Designing a minibinder for a Caenorhabditis brenneri protein

The surface covered by this binder is a patch of beta strands and neighboring loops, where hydrophobic side chains lie among charged ones. It belongs to an Up-regulated in Daf-2 domain-containing protein from Caenorhabditis brenneri, and the sequence shown may be just one domain of that protein.

Target: MSDQPYQKAPSDLFVNERKAKVSLMNGSNILFMARVCYQYTGQTPQFSKFMVIAPGEWVTAFDPITYWTGVGTSGQIQWKIQGIRLEESHSDNDLTIKYNGKAYTHGGLMQTNGGAWMTHNLWAGDEGRWIELTLGQPNGRISSPVIGSEDWPFTDA

The binder is a 63-residue miniprotein that meets this surface mostly with its own strands.

Starting design: DEALKRFLAKLDEKKGIKVVDKDAISDDISFFKLSDGSKLIYDSTLKTVFIFKTSGKVLVYEL

A model of the two together, with the target as the first chain:
Amino acid sequence: MSDQPYQKAPSDLFVNERKAKVSLMNGSNILFMARVCYQYTGQTPQFSKFMVIAPGEWVTAFDPITYWTGVGTSGQIQWKIQGIRLEESHSDNDLTIKYNGKAYTHGGLMQTNGGAWMTHNLWAGDEGRWIELTLGQPNGRISSPVIGSEDWPFTDA
Amino acid sequence: DEALKRFLAKLDEKKGIKVVDKDAISDDISFFKLSDGSKLIYDSTLKTVFIFKTSGKVLVYEL
Repeated sequence: MSDQPYQKAPSDLFVNERKAKVSLMNGSNILFMARVCYQYTGQTPQFSKFMVIAPGEWVTAFDPITYWTGVGTSGQIQWKIQGIRLEESHSDNDLTIKYNGKAYTHGGLMQTNGGAWMTHNLWAGDEGRWIELTLGQPNGRISSPVIGSEDWPFTDA
Repeated sequence: DEALKRFLAKLDEKKGIKVVDKDAISDDISFFKLSDGSKLIYDSTLKTVFIFKTSGKVLVYEL
């Protein structure tokens, strides 16, 4: 018989404010100017700054995000990845962007899930850890320590 | 967008750099061609300007 069965309710029976870190990685083979959008139910959406991310590089999108867990919580955690393709141009002209010694043309906006928010909830075990988002073609991905990975289409808007 | 208008007016006034052309990337993201050859991307959600200089340098301004 455990020594604890009728003690004060565990903290997971109450609302717990938690924080985590969010990264964005460019899993494609082209340069992206991209960001993460984050929303916990009832809170103002947060948008990271657009960041120029080379293939295979990752950046910090948020440090931190805030979310809540516990029996009394009903919030959902929703995400988007938005990106502008920067495609290398063989011509340097008055329509191209120069970056790191190369010329690029900008594409239109790409977004996960057709621009709709995608839900991926976080748990107590995610606290203080990295939530890893990856943009790629044809999918964006979110990976979190507790529940793992989920893919959504990443397409032109 | 009042913040962007003030920024562009300052750019003209202080540097003599004018907008030559513009394009909408999305409802919240605009692209501008500047008279010095630079390209400007504006994020209206965060009021943030990115200027890609012809040198390859990127300047970021929070309005």

All structures and changes in binding described here come from computation, not measurement. Each mutant is made from the working design, the best one so far, and compared with it. Substitutions are always in the binder.

What does F31Y do? The binder's F31, on its second strand, rests against target I97 and H106.

Prediction: The modelled interaction gets weaker, and F31 stays. The mutant cannot be placed reliably on the target, so its contacts offer no explanation. The added hydroxyl may be hard to accommodate in these particular surroundings.

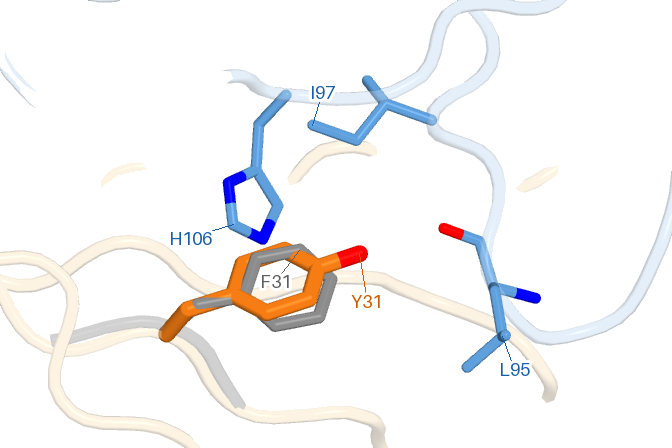
F31Y overlaid on the earlier design's pose near target L95, I97 and H106, with the old side chain gray, the new one orange and target residues blue. The close-ups each come from a single predicted structure, whose polar contacts are dashed; only those that persist from model to model count as bonds in the text.

How does D43E fare? On the binder's third strand, D43 forms a salt bridge with target R35 and touches target F50.

Prediction: It is predicted to strengthen binding, and E43 enters the working design. Glutamate preserves both interactions and also packs against R35. Its extra methylene may give a closer fit at this stage, with the charge unchanged.

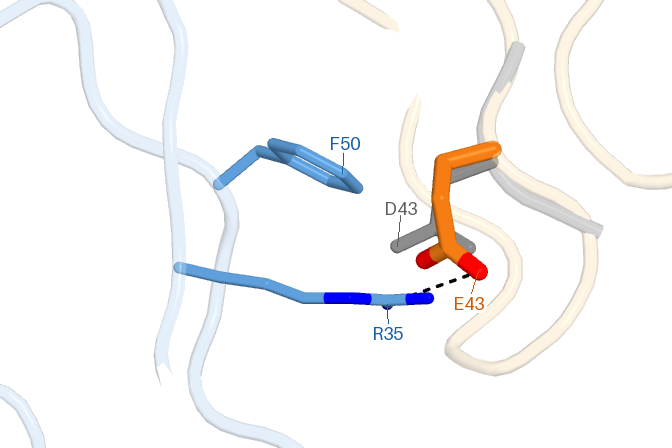
D43E with target R35 and F50.

What happens with F50Y? The binder's F50, on the fourth strand, lies against target M33 and the target's own F50.

Prediction: The modelled interaction gets much stronger, and Y50 is carried forward. The ring keeps its packing partners, and the residue now hydrogen bonds to the backbone of target F50. The likely benefit is a hydroxyl that satisfies a backbone polar group without sacrificing hydrophobic contact.

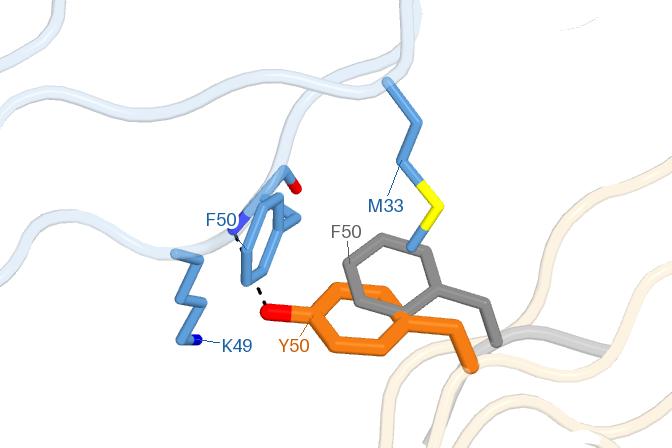
F50Y with target M33, K49 and F50.

And I25Y? I25 sits on the binder's first strand, in contact with target I84, H106 and G108.

Prediction: This is computed to be strongly unfavorable, so isoleucine remains. No dependable binding geometry emerges. Packing against a glycine brings a side chain close to the target's backbone, and there may simply be no room for a tyrosine ring.

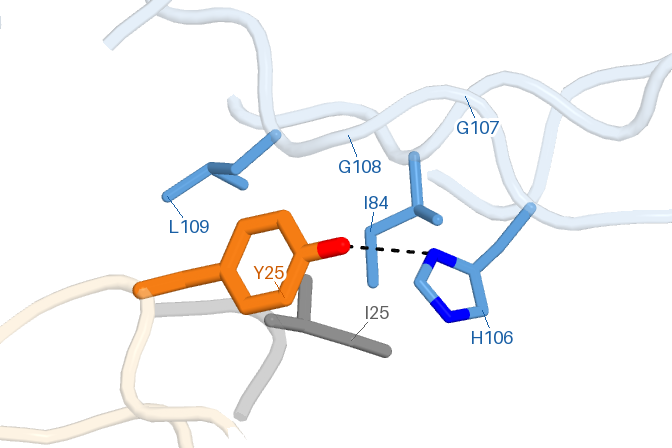
I25Y with target I84, H106, G107, G108 and L109.

What is the effect of E43K? The binder's E43 pairs with the charge of target R35 and packs against both R35 and F50.

Prediction: Binding is predicted to weaken sharply, and the mutant is dropped. Its position on the target is uncertain, but the chemistry suggests a cause: lysine removes the salt bridge and puts a positive charge beside an arginine.

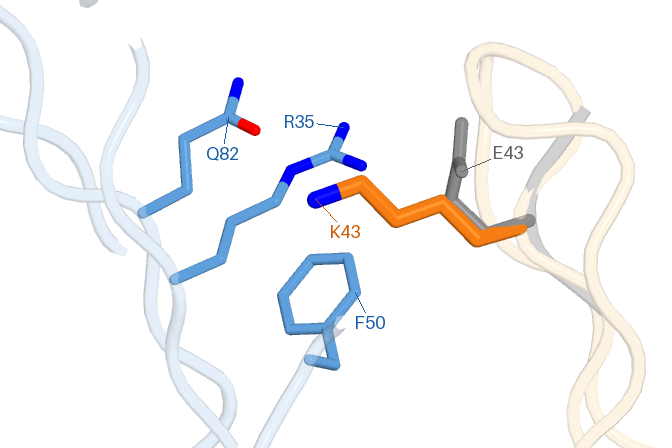
E43K overlaid on the earlier design's pose, with target R35, F50 and Q82.

What about D21Y? D21, on the binder's first strand, only grazes target L95.

Prediction: The substitution is predicted to boost binding and joins the working design. Y21 packs against L95, and the binder's K33 now reaches that leucine too. An aromatic ring is plausibly a better cover for a hydrophobic side chain than a short, charged aspartate.

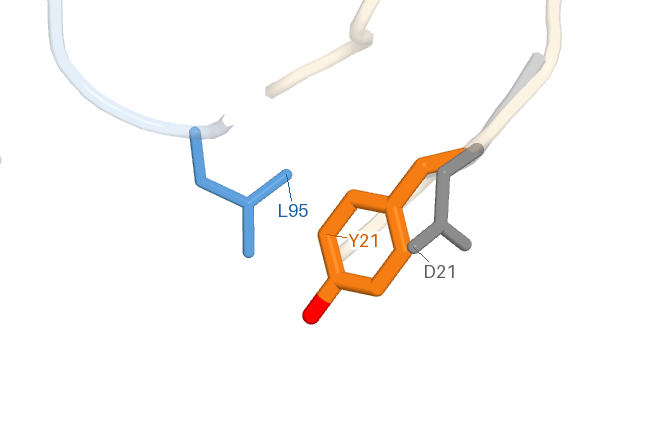
D21Y with target L95.

How does T45I compare? The binder's T45 lies in a loop and touches target F47.

Prediction: The modelled interaction is essentially unchanged, and T45 is kept. Isoleucine meets the same phenylalanine. Both residues are beta-branched, and making this one more hydrophobic seems to add little.

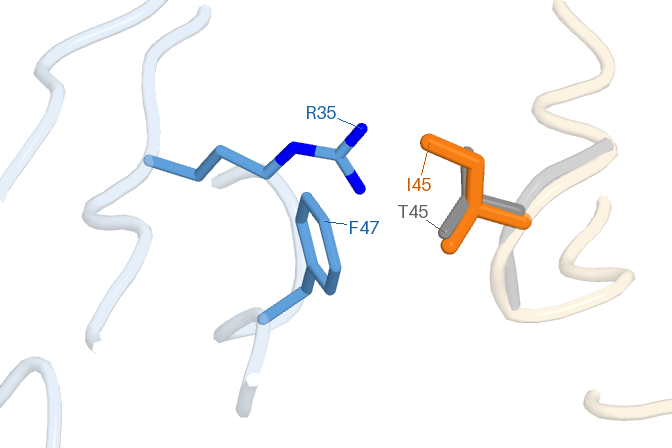
T45I with target R35 and F47.

What does F31L do? In the current working design, the ring of binder F31 spans target L95, I97 and H106.

Prediction: It is predicted to diminish binding and is not adopted. Leucine reaches only I97. The binder's K33 and K39 also lose touch with L95, although K39 picks up target D94 and moves away from target K98. A smaller side chain probably cannot cover the surface that the ring did.

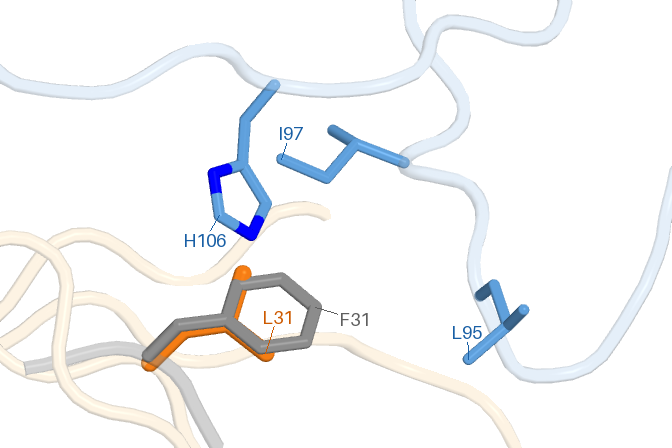
F31L with target L95, I97 and H106.

What happens with E62D? E62, on the binder's fifth strand, packs against target K49 and forms a salt bridge with it.

Prediction: Computed binding stays about level, so E62 remains. Aspartate holds the salt bridge but gives up the packing, while binder Y50 gains contact with K49. Either acid appears able to serve this lysine.

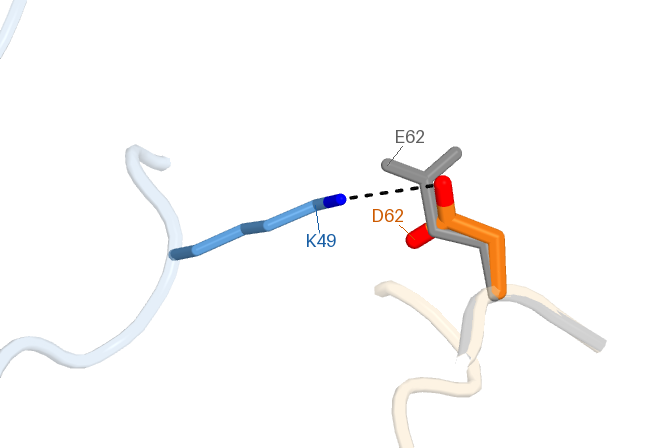
E62D with target K49.

And V49A? The binder's V49 is on the fourth strand and has no consistent contact with the target.

Prediction: The change is computed to be neutral, and the working design keeps valine. Alanine makes no lasting contact either, which probably explains why trimming the side chain matters so little to the interface.

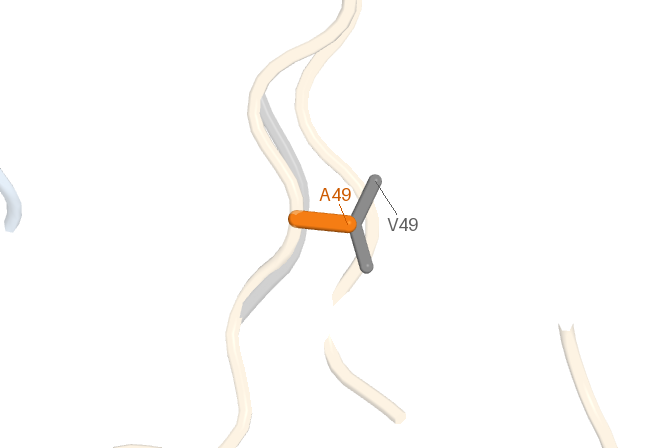
V49A, with no target residue near enough to be drawn.

How does F52L fare? Farther along that strand, binder F52 sits against target M33, V52 and I97.

Prediction: The modelled interaction gets far weaker, and F52 stays. Of those partners, leucine retains only I97. Binder I29 also loses target I84, and binder V58 loses target Y99, though Y50 gains target K49. The phenylalanine seems to fill a hydrophobic site that helps seat the surrounding strands.

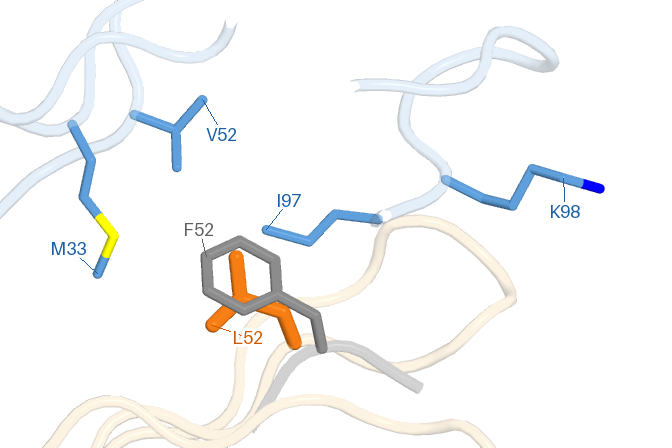
F52L with target M33, V52, I97 and K98.

What comes of F31Y/K39A/V58L/E62D? Binder F31 covers target L95, I97 and H106. K39, on the third strand, lies along target L95, T96 and I97 and hydrogen bonds to the T96 backbone, close to the positive charge of target K98. On the fifth strand, V58 touches target Y99 and E62 pairs with target K49.

Prediction: The combination is computed to be favorable, and all four substitutions are carried forward. Y31 keeps the ring's packing and adds a hydrogen bond to the backbone of target D94. A39 touches only I97 and no longer sets a charge near K98, while L58 and D62 keep their predecessors' partners. Binder K33 takes over the hydrogen bond to T96, losing its salt bridge with D94 and its contact with L95. Binder Y21 gains D94, and F52 gains Y99.

No single substitution can be credited. Alone, in earlier designs, F31Y is computed to be unfavorable and E62D neutral, so context evidently matters. One possibility is that shortening residue 39 lets its neighbors rearrange around the tyrosine.

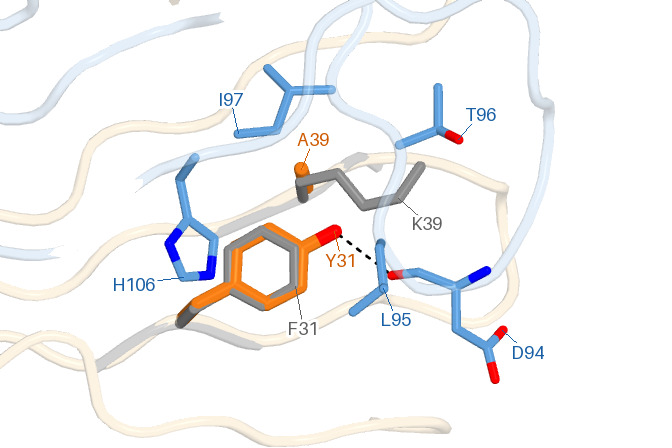
F31Y and K39A with target D94, L95, T96, I97 and H106.

What about S26A/K33E/E43R/Y50G? Binder S26, on the first strand, touches target L109, and K33, on the second, contacts target D94 and the T96 backbone. E43 pairs with target R35, while Y50 packs against target M33 and F50 and hydrogen bonds to the latter's backbone.

Prediction: Together they are predicted to weaken binding greatly, and none is kept. No trustworthy complex is obtained. Like charges would face both D94 and R35, and glycine removes an entire ring, but these possible costs cannot be separated.

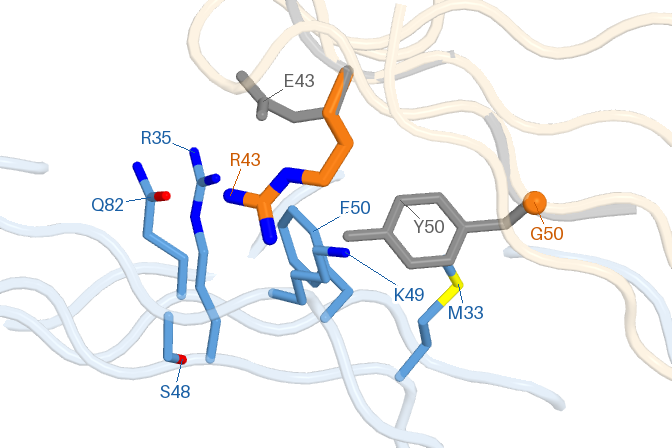
E43R and Y50G overlaid on the earlier design's pose, with target M33, R35, S48, K49, F50 and Q82.

What does E43D do in this setting? Binder E43 still packs against target R35 and F50 and forms its salt bridge with R35.

Prediction: The modelled interaction hardly moves, and E43 is retained. Aspartate keeps the salt bridge and the F50 contact, losing only the packing on R35. Glutamate's earlier advantage thus seems to depend on the rest of the design, with the negative charge mattering more than the length.

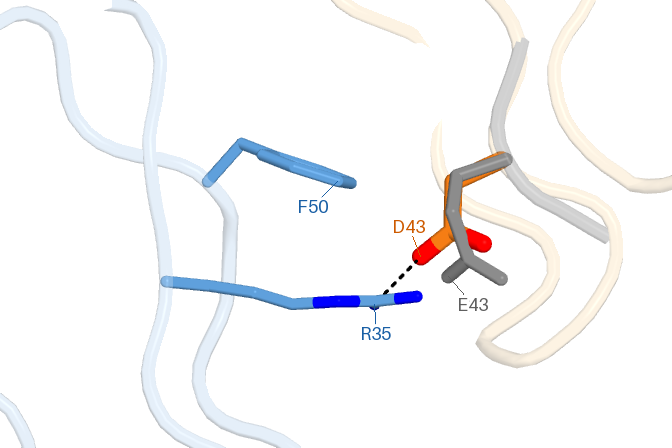
E43D with target R35 and F50.

How does Y21H compare? The binder's Y21 now lies against target D94 and L95.

Prediction: No real change in binding is predicted, and Y21 stays. Histidine touches the same residues, suggesting that a smaller ring suffices and the tyrosine hydroxyl is dispensable here.

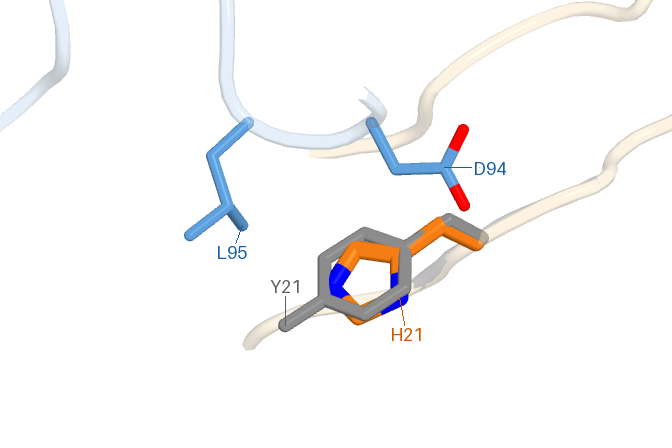
Y21H with target D94 and L95.

What happens with K33Y/A39K/Y50F/T54S? Binder K33 contacts target D94 and the T96 backbone, and A39 touches target I97. Y50 packs against target M33 and F50 with its hydrogen bond to the F50 backbone, and T54, in a loop, just brushes target K98.

Prediction: This set is computed to be highly unfavorable and is discarded. Y33 touches only L95, while K39 packs along L95, T96 and I97 and hydrogen bonds to the D94 and T96 backbones. Binder F50 keeps its packing but loses the hydrogen bond, and S54 remains marginal. Binder Y21 loses D94 and L95, and I29 loses target L109. Undoing the earlier F50Y gain probably contributes, though the other substitutions may share the cost.

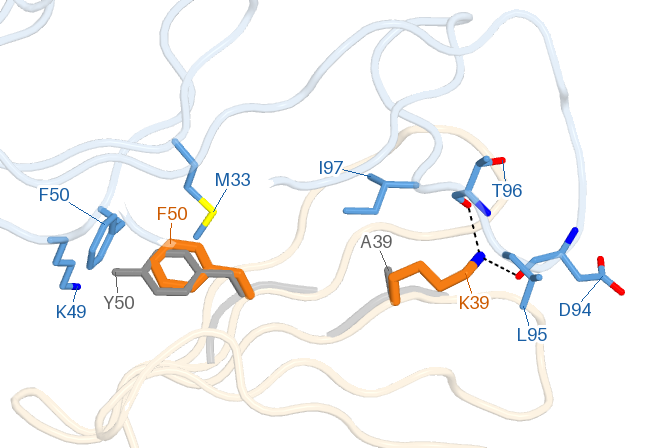
A39K and Y50F with target M33, K49, F50, D94, L95, T96 and I97.

And S26R/Y31H/I41S/E43L? Binder S26 touches target L109, and Y31 covers target L95, I97 and H106 while hydrogen bonding to the D94 backbone. On the third strand, I41 rests on target M33 and E43 pairs with target R35.

Prediction: The modelled interaction becomes much weaker, leaving the working design as it is. The mutant has no well-defined placement. Reduced hydrophobic packing at positions 31 and 41 and the missing acid at 43 are all plausible causes, and the bulkier R26 cannot be excluded.

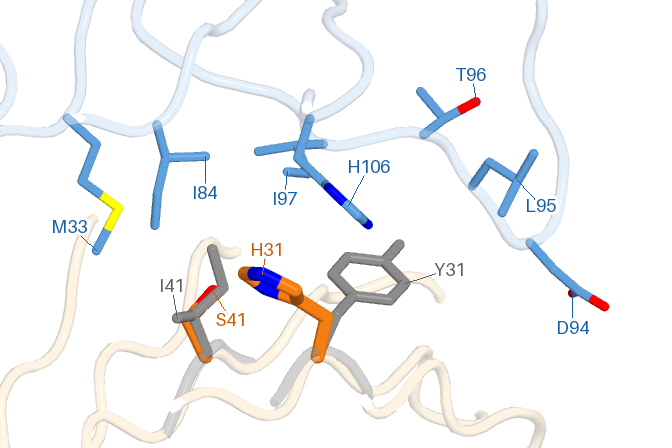
Y31H and I41S overlaid on the earlier design's pose, with target M33, I84, D94, L95, T96, I97 and H106.

What does E43L do on its own? The binder's glutamate packs against target F50 and R35 and complements the arginine's charge.

Prediction: It is predicted to diminish binding severely, so E43 stays. Leucine still touches F50 but loses R35 altogether, and binder T45 loses target F47. Hydrophobic contact apparently cannot replace the salt bridge, and this substitution could by itself account for much of the previous mutant's decline.

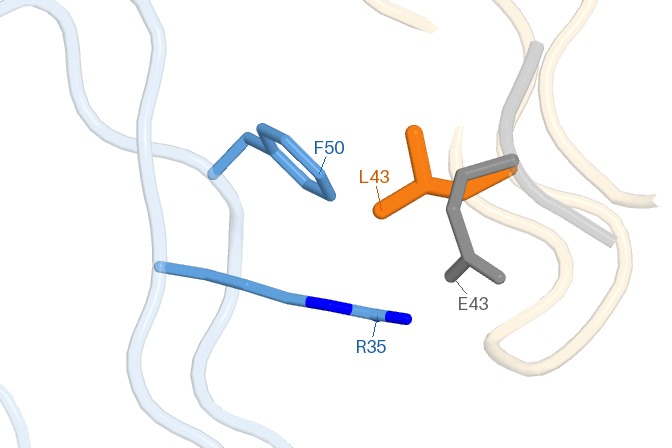
E43L with target R35 and F50.

The best design overall is the one produced by F31Y/K39A/V58L/E62D, which differs from the start by D21Y/F31Y/K39A/D43E/F50Y/V58L/E62D. It is predicted to bind far more strongly than the starting design, and its interface is modelled with confidence.

Final design: DEALKRFLAKLDEKKGIKVVYKDAISDDISYFKLSDGSALIYESTLKTVYIFKTSGKLLVYDL

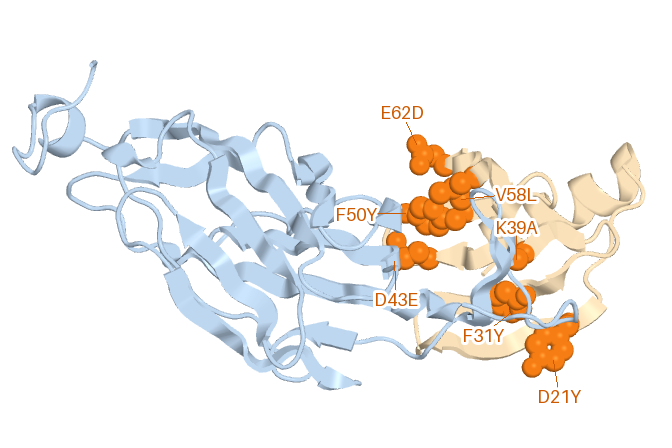
The final complex, with the target pale blue, the binder pale orange and side chains that differ from the start as orange spheres.

What the predictions favor against this target is aromatic packing supported by well-placed polar groups. Binder position 52 calls for phenylalanine over target M33, V52 and I97. Position 50 favors tyrosine, which covers target M33 and F50 and hydrogen bonds to the backbone. Position 43 needs an acid facing target R35, and either glutamate or aspartate serves in the final design.

Position 31 favors a large ring across target L95, I97 and H106, with tyrosine supported only in the company of A39, L58 and D62. Position 21 benefits from a ring against target L95, whether tyrosine or histidine, and isoleucine suits position 25 beside target I84, H106 and G108. There is more latitude at 45 and 49, and either acid at 62 can pair with target K49. The predictions argue against a positive or purely hydrophobic side chain at 43, a bulky ring at 25, and shrinking the rings at 31 or 52 to leucine.